Student: The target is CheD, a probable chemoreceptor glutamine deamidase from Natrialbaceae, and the binder is a 75-residue minibinder.
Target sequence: MAEPTPIQVGISEYDFSTDGRPLVTNGVGSCVVVVLVDDKASVSGMLHFMLPESRQTGNRDHDAKFADTGIEEMIAAFEAHGGRLTRAWAKLAGGASMFDFDGFDVPIGEQNVEAARDILAAQDVPLRATDVGGNEGRQVTFEPSSGDLLVKTADGGVRRL
Starting binder: DEREEIKEFKENLLTDLIYELLYNHDIDLDVEITVEYDIDDGVFSVEDEDNIFEAKSLEELAQKVFDFFKERRNQ

A model of the two together, with the target as the first chain:
Amino acid sequence: MAEPTPIQVGISEYDFSTDGRPLVTNGVGSCVVVVLVDDKASVSGMLHFMLPESRQTGNRDHDAKFADTGIEEMIAAFEAHGGRLTRAWAKLAGGASMFDFDGFDVPIGEQNVEAARDILAAQDVPLRATDVGGNEGRQVTFEPSSGDLLVKTADGGVRRL
Amino acid sequence: DEREEIKEFKENLLTDLIYELLYNHDIDLDVEITVEYDIDDGVFSVEDEDNIFEAKSLEELAQKVFDFFKERRNQ
């Protein structure tokens, strides 16, 4: 019997696994992936956000695009799935600097990583592992059964955290 | 399927770069675009309601789309 495929999480989306199915997201450049887990409740969330701060745009509709609104929304949905933030832990991946446009500002990847770290720290959510920075795109899979984050890069590298 | 994974990987990287460019330059992020990678031809495309942009390089196409939205802001 074919098992359900991993839960696909798109860019600027989040989703949850409550039945042990892995979550996977693809094409992570300067974006950051946040995984939020309550082992006791068997709730695992994955968010793929693109940009660090929503206030610069003024639009708050469906704000998984940004770290600040996206993590806030993911936490609320995590709790709606029976997850408790006081038991939660997180992992991060992404935040690459893949392109050189004049060196105008701090790269967005670095800003995304710092935004995620700051928000999680403010919520007292321990960050157990990270695979951030660098200059290559990532595919990221979270396995609820092991608690492991698998990171594949375009050069064929594979990391397990 | 491996072809679908490659297509999605590249499409998401292009989306990511476009929005990074728009954000860095304070250009409106409420643009509606459709991003596609044609794996057989090796061509990226970005489409809005009235325009289609194509290139074989992810970076080149992101630059074209960015230039378009930057110029439109100024009009």
């Amino acid at each position: 019997m074919a098992e359900p495929t991993p839960i696909q999480v798109g860019i600027s989306e989040y989703d949850f696994s409550t039945d042990g199915r892995p979550l996977v997201t693809n094409g992570v450049g300067s974006c950051v992936v946040v995984v939020l887990v309550d082992d006791k409740a068997s709730v695992s969330g994955m968010l793929h956000f693109m940009l660090p701060e929503s206030r610069q745009t003024g639009n708050r509709d469906h704000d998984a695009k940004f770290a600040d609104t996206g993590i806030e929304e993911m936490i609320a949905a995590f709790e709606a799935h029976g997850g408790r933030l006081t038991r939660a832990w997180a992992k991060l991946a992404g935040g690459a600097s893949m392109f050189d446009f004049d060196g105008f500002d701090v790269p967005i990847g670095e800003q995304n990583v710092e935004a995620a770290r700051d928000i999680l720290a403010a919520q007292d959510v321990p960050l157990r592992a990270t695979d951030v920075g660098g200059n290559e795109g990532r595919q990221v899979t979270f396995e609820p059964s092991s608690g492991d984050l698998l990171v594949k890069t375009a050069d064929g590298g594979v990391r397990r955290l | 399927d491996e072809r679908e994974e490659i297509k999605e990987f590249k499409e998401n990287l292009l989306t990511d770069l476009i929005y990074e460019l728009l954000y860095n330059h304070d250009i409106d992020l409420d643009v509606e675009i459709t991003v596609e990678y044609d794996i057989d031809d090796g061509v990226f495309s970005v489409e809005d309601e009235d325009n289609i942009f194509e290139a074989k390089s992810l970076e080149e196409l992101a630059q074209k789309v960015f230039d378009f939205f930057k110029e439109r802001r100024n009009q």
Where on the target does the binder sit?

Tutor: Mostly along its first helix. Near the start of that helix, the binder's Phe9, Asn12 and Leu13 pack around the target's Asn26 and Gly27, and its Asp16 hydrogen-bonds to the loop from Gly29 to Cys31. Further along, the binder's Tyr23 packs on the target's Leu51, Pro52 and Ile108. The binder's Leu17, Leu58 and Glu59 cover a greasy patch, the target's Phe99 and Phe101. A structure prediction model produces both the structures and the binding outcomes discussed here; nothing is measured, and whether any design really binds is unknown.

Student: The first mutant is F9Q/D30Q, with position 9 in the binder's first helix and position 30 in a loop. How does it fare?

Tutor: It is predicted to be neutral, so the template stays as it is. Phe9 packs on the target's Asn26, Gly27, Gly137 and Arg138, while Gln9 keeps only Gly27. Residue 30 has no steady target contact before or after. The binder's Glu8 gains a hydrogen bond to the target's Asn26, which may offset part of the lost packing.

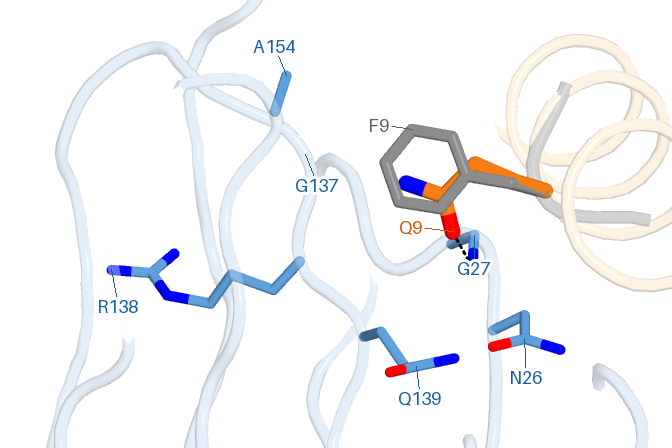
F9Q near the target's Asn26, Gly27, Gly137 and Arg138, with the old side chain gray, the new one orange and the target's residues blue. Throughout, dashed lines are the polar contacts of just the one model drawn; the discussion ignores those that don't recur across predictions.

Student: On the same template, what does F9L/T15Y/D16I/L58M do? Three of these are in helix 1 and position 58 is in a loop.

Tutor: Predicted affinity decreases sharply, and the template is kept. Leu9 only grazes the target's Gly27. Tyr15 moves from the target's Ile11 to Met50. Ile16 gives up Asp16's hydrogen bonds to Gly29, Ser30 and Cys31, packing instead on Ile11, Cys31 and Met50. Met58 still packs on Phe99. The losses are spread along the helix, so no one mutation can be blamed.

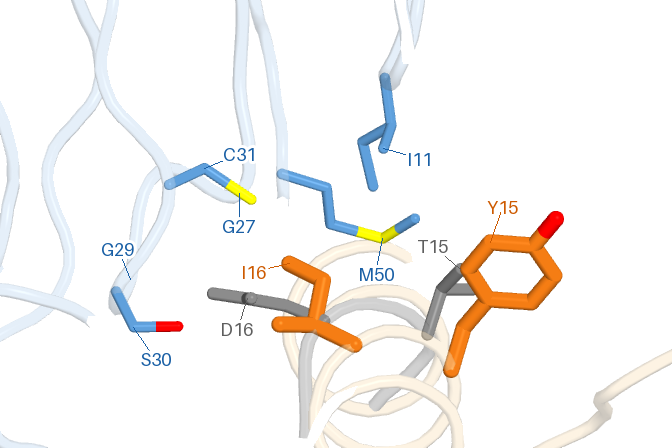
T15Y and D16I beside the target's Ile11, Gly29, Ser30, Cys31 and Met50.

Student: What about F9A/L58F?

Tutor: This mutant is predicted to be strongly deleterious, so the template does not change. Ala9 barely reaches the target's Asn26 and Gly27 and loses Gly137 and Arg138; it is probably too small to fill the space Phe9 occupies. Phe58 trades Leu58's packing on the target's Phe99 for a faint touch on Phe101. The two effects are not separated.

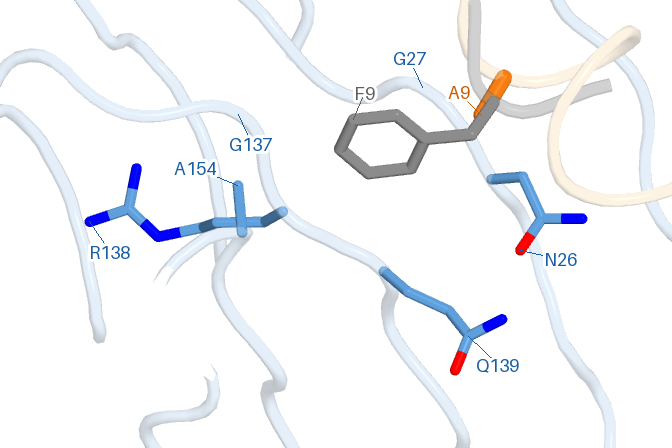
F9A near the target's Asn26, Gly27, Gly137 and Arg138.

Student: And F9W/D16G, both in helix 1?

Tutor: It outperforms the template in silico and becomes the new template. Trp9 keeps all of Phe9's contacts and adds the target's Gln139 and Ala154, plausibly because its ring system is larger. Gly16 loses Asp16's hydrogen bonds and only brushes the target's Ile11, Cys31 and Met50. Elsewhere, the binder's Glu5 hydrogen-bonds to Gln139, Tyr23 to the backbone of Glu53, and Asp30 forms a salt bridge with Arg60. The gain belongs to the pair, not provably to Trp9.

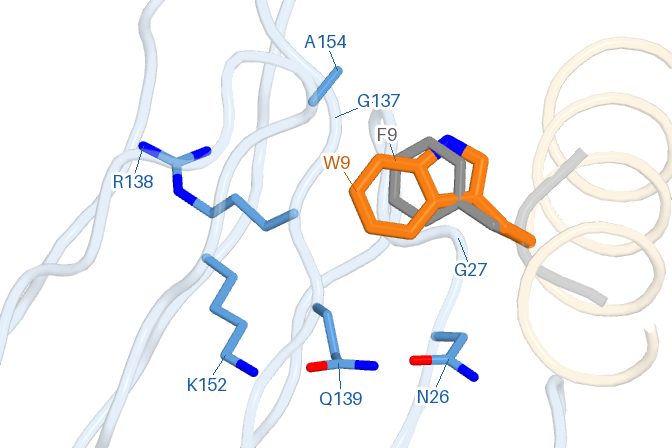
F9W near the target's Asn26, Gly27, Arg138, Gln139 and Ala154.

Student: On this new template, how does Y19F/N24Q in helix 1 turn out?

Tutor: It is predicted to destabilize the complex markedly, so it is not carried forward. Tyr19 packs on the target's Met50, but Phe19 has no steady contact. Gln24 leaves Asn24's neighbours, the target's Phe104 and Ile108, for Met50 and a hydrogen bond to Ser30. The whole binder also settles in a different pose, so these local changes cannot explain the drop by themselves.

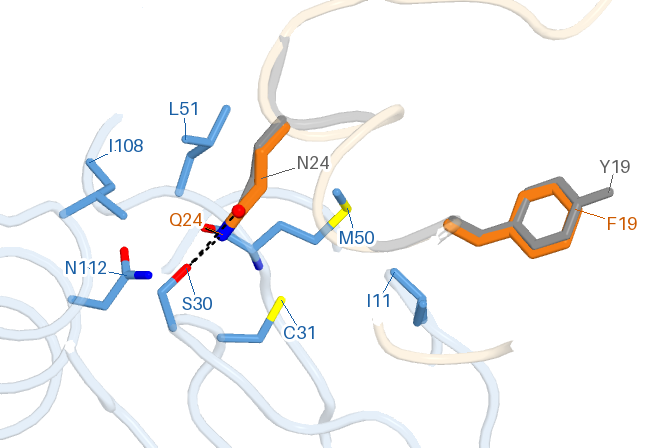
Y19F and N24Q, with the old binder laid onto the new pose, near the target's Ser30, Met50, Leu51 and Ile108.

Student: Next is E20Y/Y23D/D26E/F66Y, which reaches from helix 1 through a loop to helix 2 of the binder.

Tutor: It underperforms the template by a wide margin in silico, and the template stands. Tyr23 packs on the target's Leu51, Pro52, Arg55 and Ile108; Asp23 keeps Leu51 and a salt bridge with Arg55. Asp is probably too small to replace tyrosine's packing. Tyr20 loses Glu20's hydrogen bond to Ser30 but packs on Phe104 and Ile108. Glu26 just touches Arg55, and the binder's Tyr66 newly packs on the target's Phe101 and Phe104. The mutations are not tested singly.

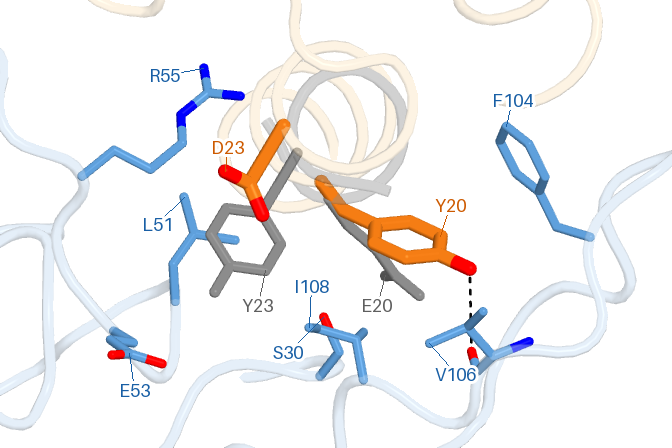
E20Y and Y23D near the target's Ser30, Leu51, Arg55, Phe104 and Ile108.

Student: How about L13F in helix 1 with D26A in the loop?

Tutor: Predicted affinity falls steeply, and the template is retained. Phe13 touches more of the target than Leu13 does, adding Gly29 and Phe99 to Gly27 and Met98. Meanwhile Trp9 loses Arg138, Gln139 and Ala154, perhaps because the bulkier Phe13 crowds the helix. Residue 26 goes from no steady contact to a slight one with Arg55, so its part is unclear.

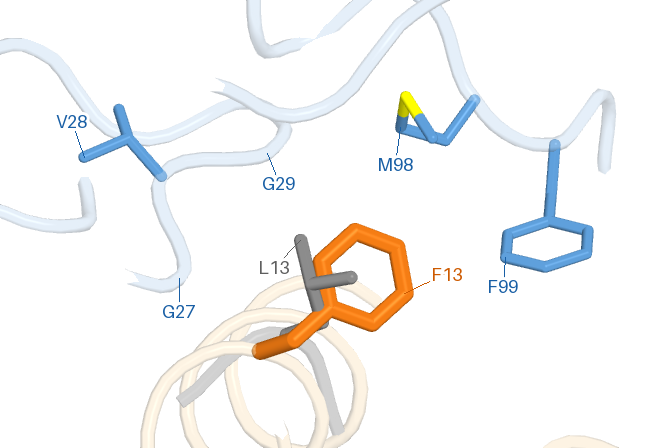
L13F near the target's Gly27, Gly29, Met98 and Phe99.

Student: What happens with W9F/D26R?

Tutor: The model sees no real difference, so the template keeps Trp9 and Asp26. Phe9 drops the target's Gln139 and Ala154 but holds Asn26, Gly27, Gly137 and Arg138. Arg26 sits close to the target's Arg55, a like charge, and the binder's Asp30 loses its salt bridge with Arg60. Either aromatic seems acceptable at position 9, with the caveat that two mutations are tested together.

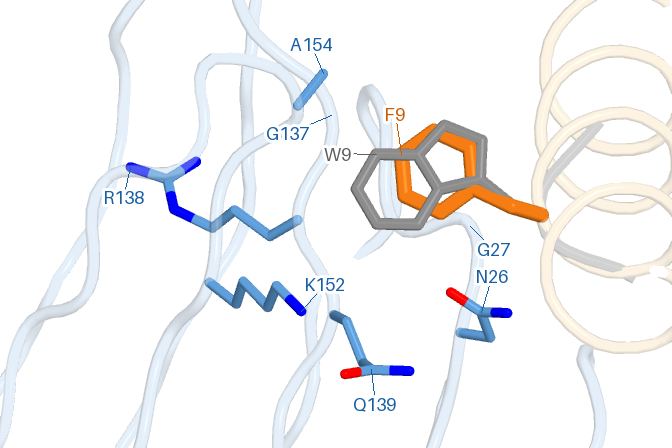
W9F near the target's Asn26, Gly27, Arg138, Gln139 and Ala154.

Student: Then E5I/K10N/L58I/Q63L, with two positions in helix 1, one in a loop and one in helix 2?

Tutor: This mutant is predicted to be beneficial and is the new template. Ile5 exchanges Glu5's hydrogen bond to the target's Gln139 for faint contact with Asn26 and Gln139. Residue 10 touches nothing steadily in either form. Ile58 still packs on Phe99 and Leu63 still packs on Phe101. A nonpolar Leu63 probably suits that phenylalanine better than Gln63, but the gain comes from four mutations together.

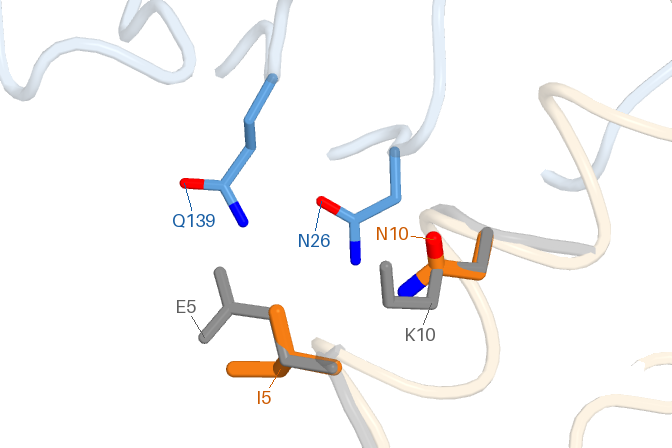
E5I and K10N, with the target's Asn26 and Gln139.

Student: Starting from that template, what does L17F/Y23H/I58Y/E59D do?

Tutor: Predicted affinity decreases, and the template is unchanged. His23 keeps the target's Leu51 but loses Pro52, Arg55, Ile108 and the hydrogen bond to the backbone of Glu53. Asp59, in helix 2, loses Glu59's packing on Phe99 and Phe101, perhaps because it is shorter. Phe17 and Tyr58 keep their predecessors' contacts, so positions 23 and 59 are the likelier culprits.

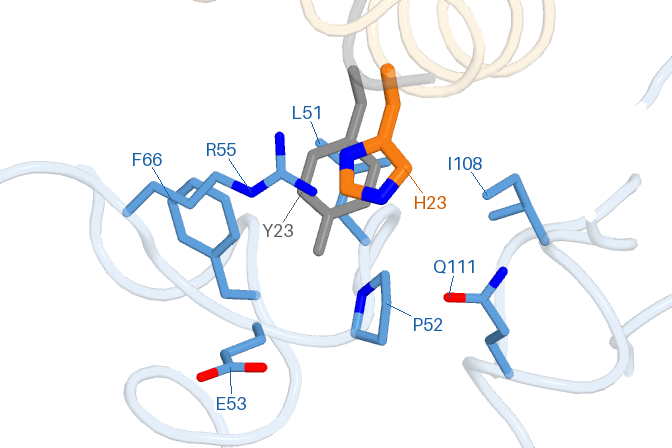
Y23H near the target's Leu51, Pro52, Glu53, Arg55 and Ile108.

Student: Is E20A/N24Q in helix 1 any different?

Tutor: It is predicted to be neutral, and the template stays. Ala20 still packs on the target's Ile108 but loses Glu20's hydrogen bond to Ser30, which therefore looks dispensable. Gln24 only skims Phe104, Val106 and Ile108. N24Q is tolerated here, so the earlier drop with Y19F may owe more to Phe19, although the templates differ.

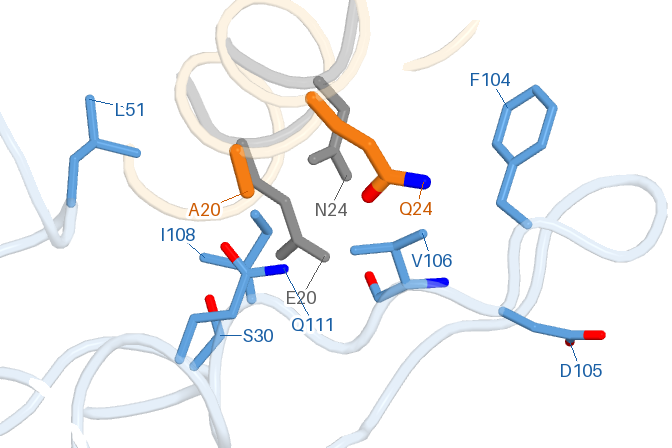
E20A and N24Q near the target's Ser30, Phe104, Val106 and Ile108.

Student: And I5V/E8W/E20M/I58F?

Tutor: The mutant underperforms in silico, so nothing is carried forward. Trp8 swaps Glu8's hydrogen bond to the target's Asn26 for packing on Gln8, Val9, Val24, Thr25 and Asn26. Val5 makes a backbone hydrogen bond to Asn26. Met20 keeps Ile108 but not Ser30, and Phe58 keeps Phe99. The contacts do not explain the decline: more packing is not automatically better.

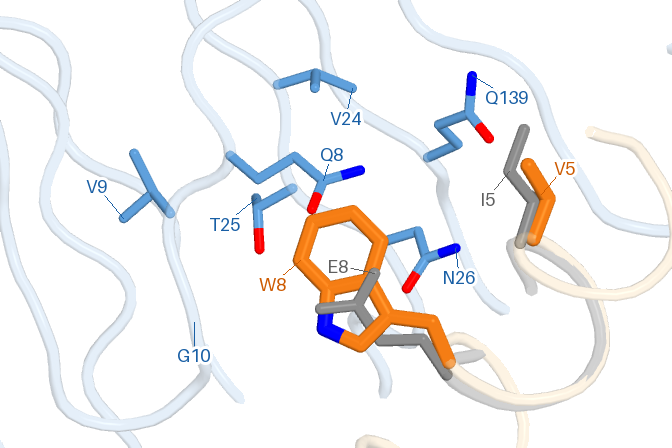
I5V and E8W near the target's Gln8, Val9, Val24, Thr25 and Asn26.

Student: What does W9Q/E20L/I58L/E59F give?

Tutor: It is predicted to destabilize the complex, and the template holds. Gln9 retains only Gly27 of Trp9's contacts, losing Gly137, Arg138, Gln139 and Ala154. Leu20 packs on the target's Leu51 and Ile108 without the Ser30 hydrogen bond. Leu58 barely meets Phe99, and Phe59 keeps Phe99 but loses Phe101. Gln9's lack of an aromatic ring may contribute, but F9Q is neutral in the starting design, so the blame stays shared.

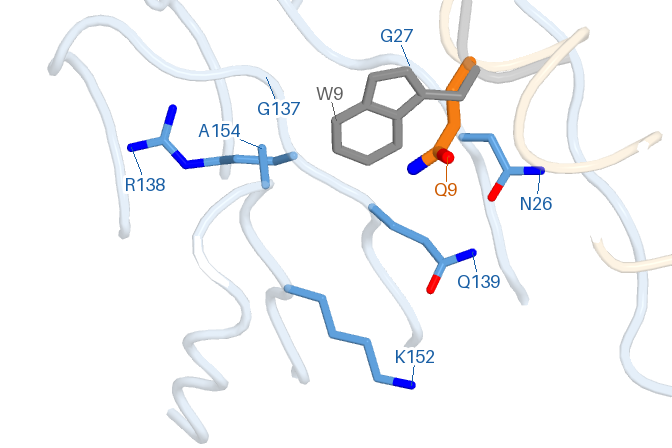
W9Q near the target's Gly27, Gly137, Arg138, Gln139 and Ala154.

Student: How does E8L/E20V compare?

Tutor: It ranks level with the template, which is kept. Leu8 loses the hydrogen bond to the target's Asn26 and merely grazes Gln8 and Asn26. Val20 loses Ser30 but still packs on Ile108. Neither polar contact appears essential in this setting.

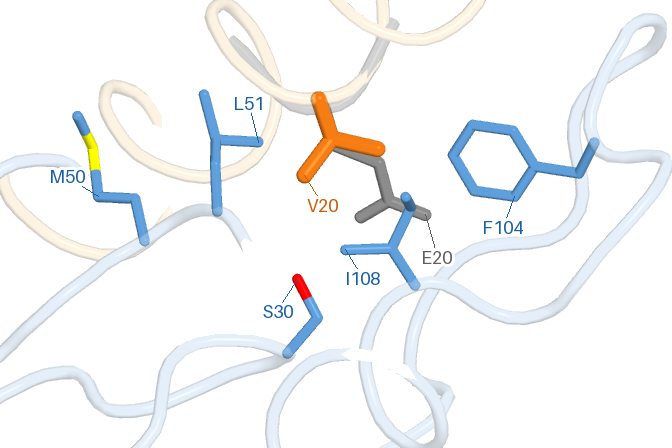
E20V near the target's Ser30, Met50, Leu51 and Ile108.

Student: H25R/L63I is at the end of helix 1 and in helix 2. Does it matter?

Tutor: Hardly; predicted affinity is essentially unchanged, and the template remains. Arg25 lightly touches the target's Phe104, where His25 has no steady contact. Ile63 packs on Phe101 just as Leu63 does, presumably because both are nonpolar and similar in size.

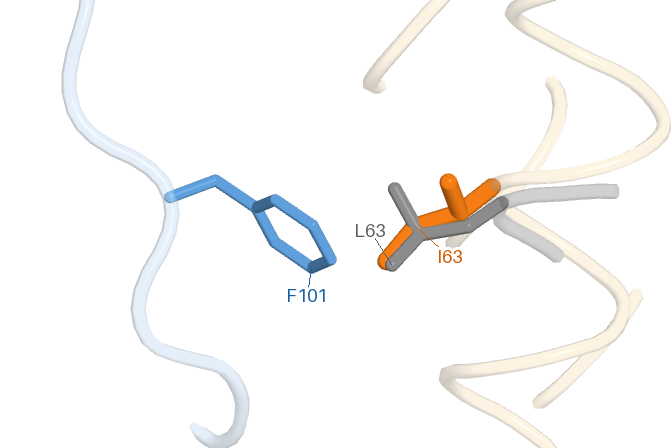
L63I beside the target's Phe101.

Student: And L13M/L63F?

Tutor: This one is also predicted to be neutral, so the template is not replaced. Met13 keeps the target's Gly27 and Met98 and adds Gly29. Phe63 still packs on Phe101, though the binder's Ile58 loses Phe99. A flexible, nonpolar methionine seems to fit where Leu13 does.

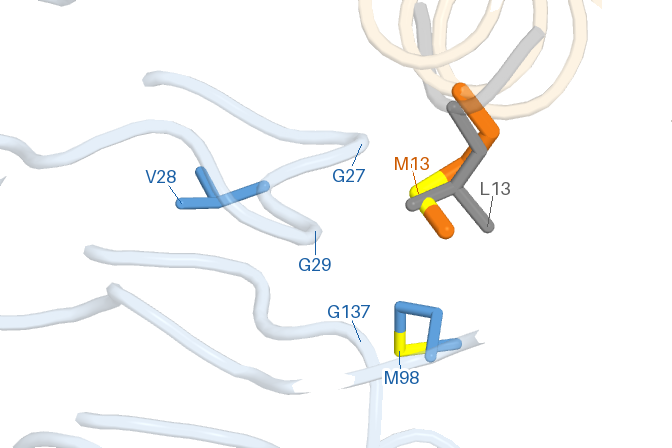
L13M near the target's Gly27, Gly29 and Met98.

Student: Which design is best overall?

Tutor: The template carrying E5I/F9W/K10N/D16G/L58I/Q63L, which strongly outperforms the starting design in silico.
Final binder: DEREIIKEWNENLLTGLIYELLYNHDIDLDVEITVEYDIDDGVFSVEDEDNIFEAKSIEELALKVFDFFKERRNQ

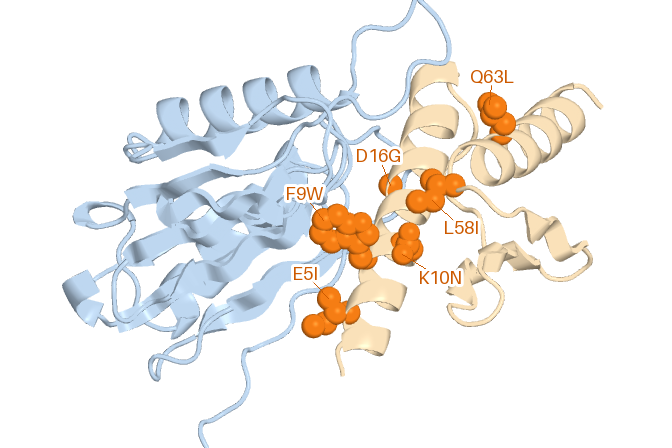
The whole final complex, with the target pale blue, the binder pale orange and the side chains that differ from the start as orange spheres.

Student: So what does this target want from a binder?

Tutor: The predictions favor a helix with a large aromatic at position 9, over the target's Gly27, Gly137 and Arg138. Trp and Phe score alike, Ala and Leu appear only in much weaker mutants, and Gln gives mixed results. Position 13 favors a slim nonpolar side chain, Leu or Met, against Gly27 and Met98; the Phe13 mutant does badly.

Tyr23 is worth keeping for the target's Leu51, Pro52, Arg55 and Ile108, since both mutants that replace it lose packing and rank lower. Tyr19, on Met50, also looks worth keeping, though its only test is a paired one. Near Phe99 and Phe101, position 63 accepts Leu, Ile or Phe, Ile58 serves well, and Glu59 is safer than Asp or Phe, with other mutations present in each test.

Hydrogen bonds count for less than they seem to: Asp16's are absent from the best design, and the one from Glu20 to Ser30 can go when Ala or Val replaces it. What to avoid is shrinking the aromatic at position 9, replacing Tyr23, or adding bulk at 8 or 13 merely to gain contacts. Most of these mutations are tested in combination, so each lesson is a lead, not a proof.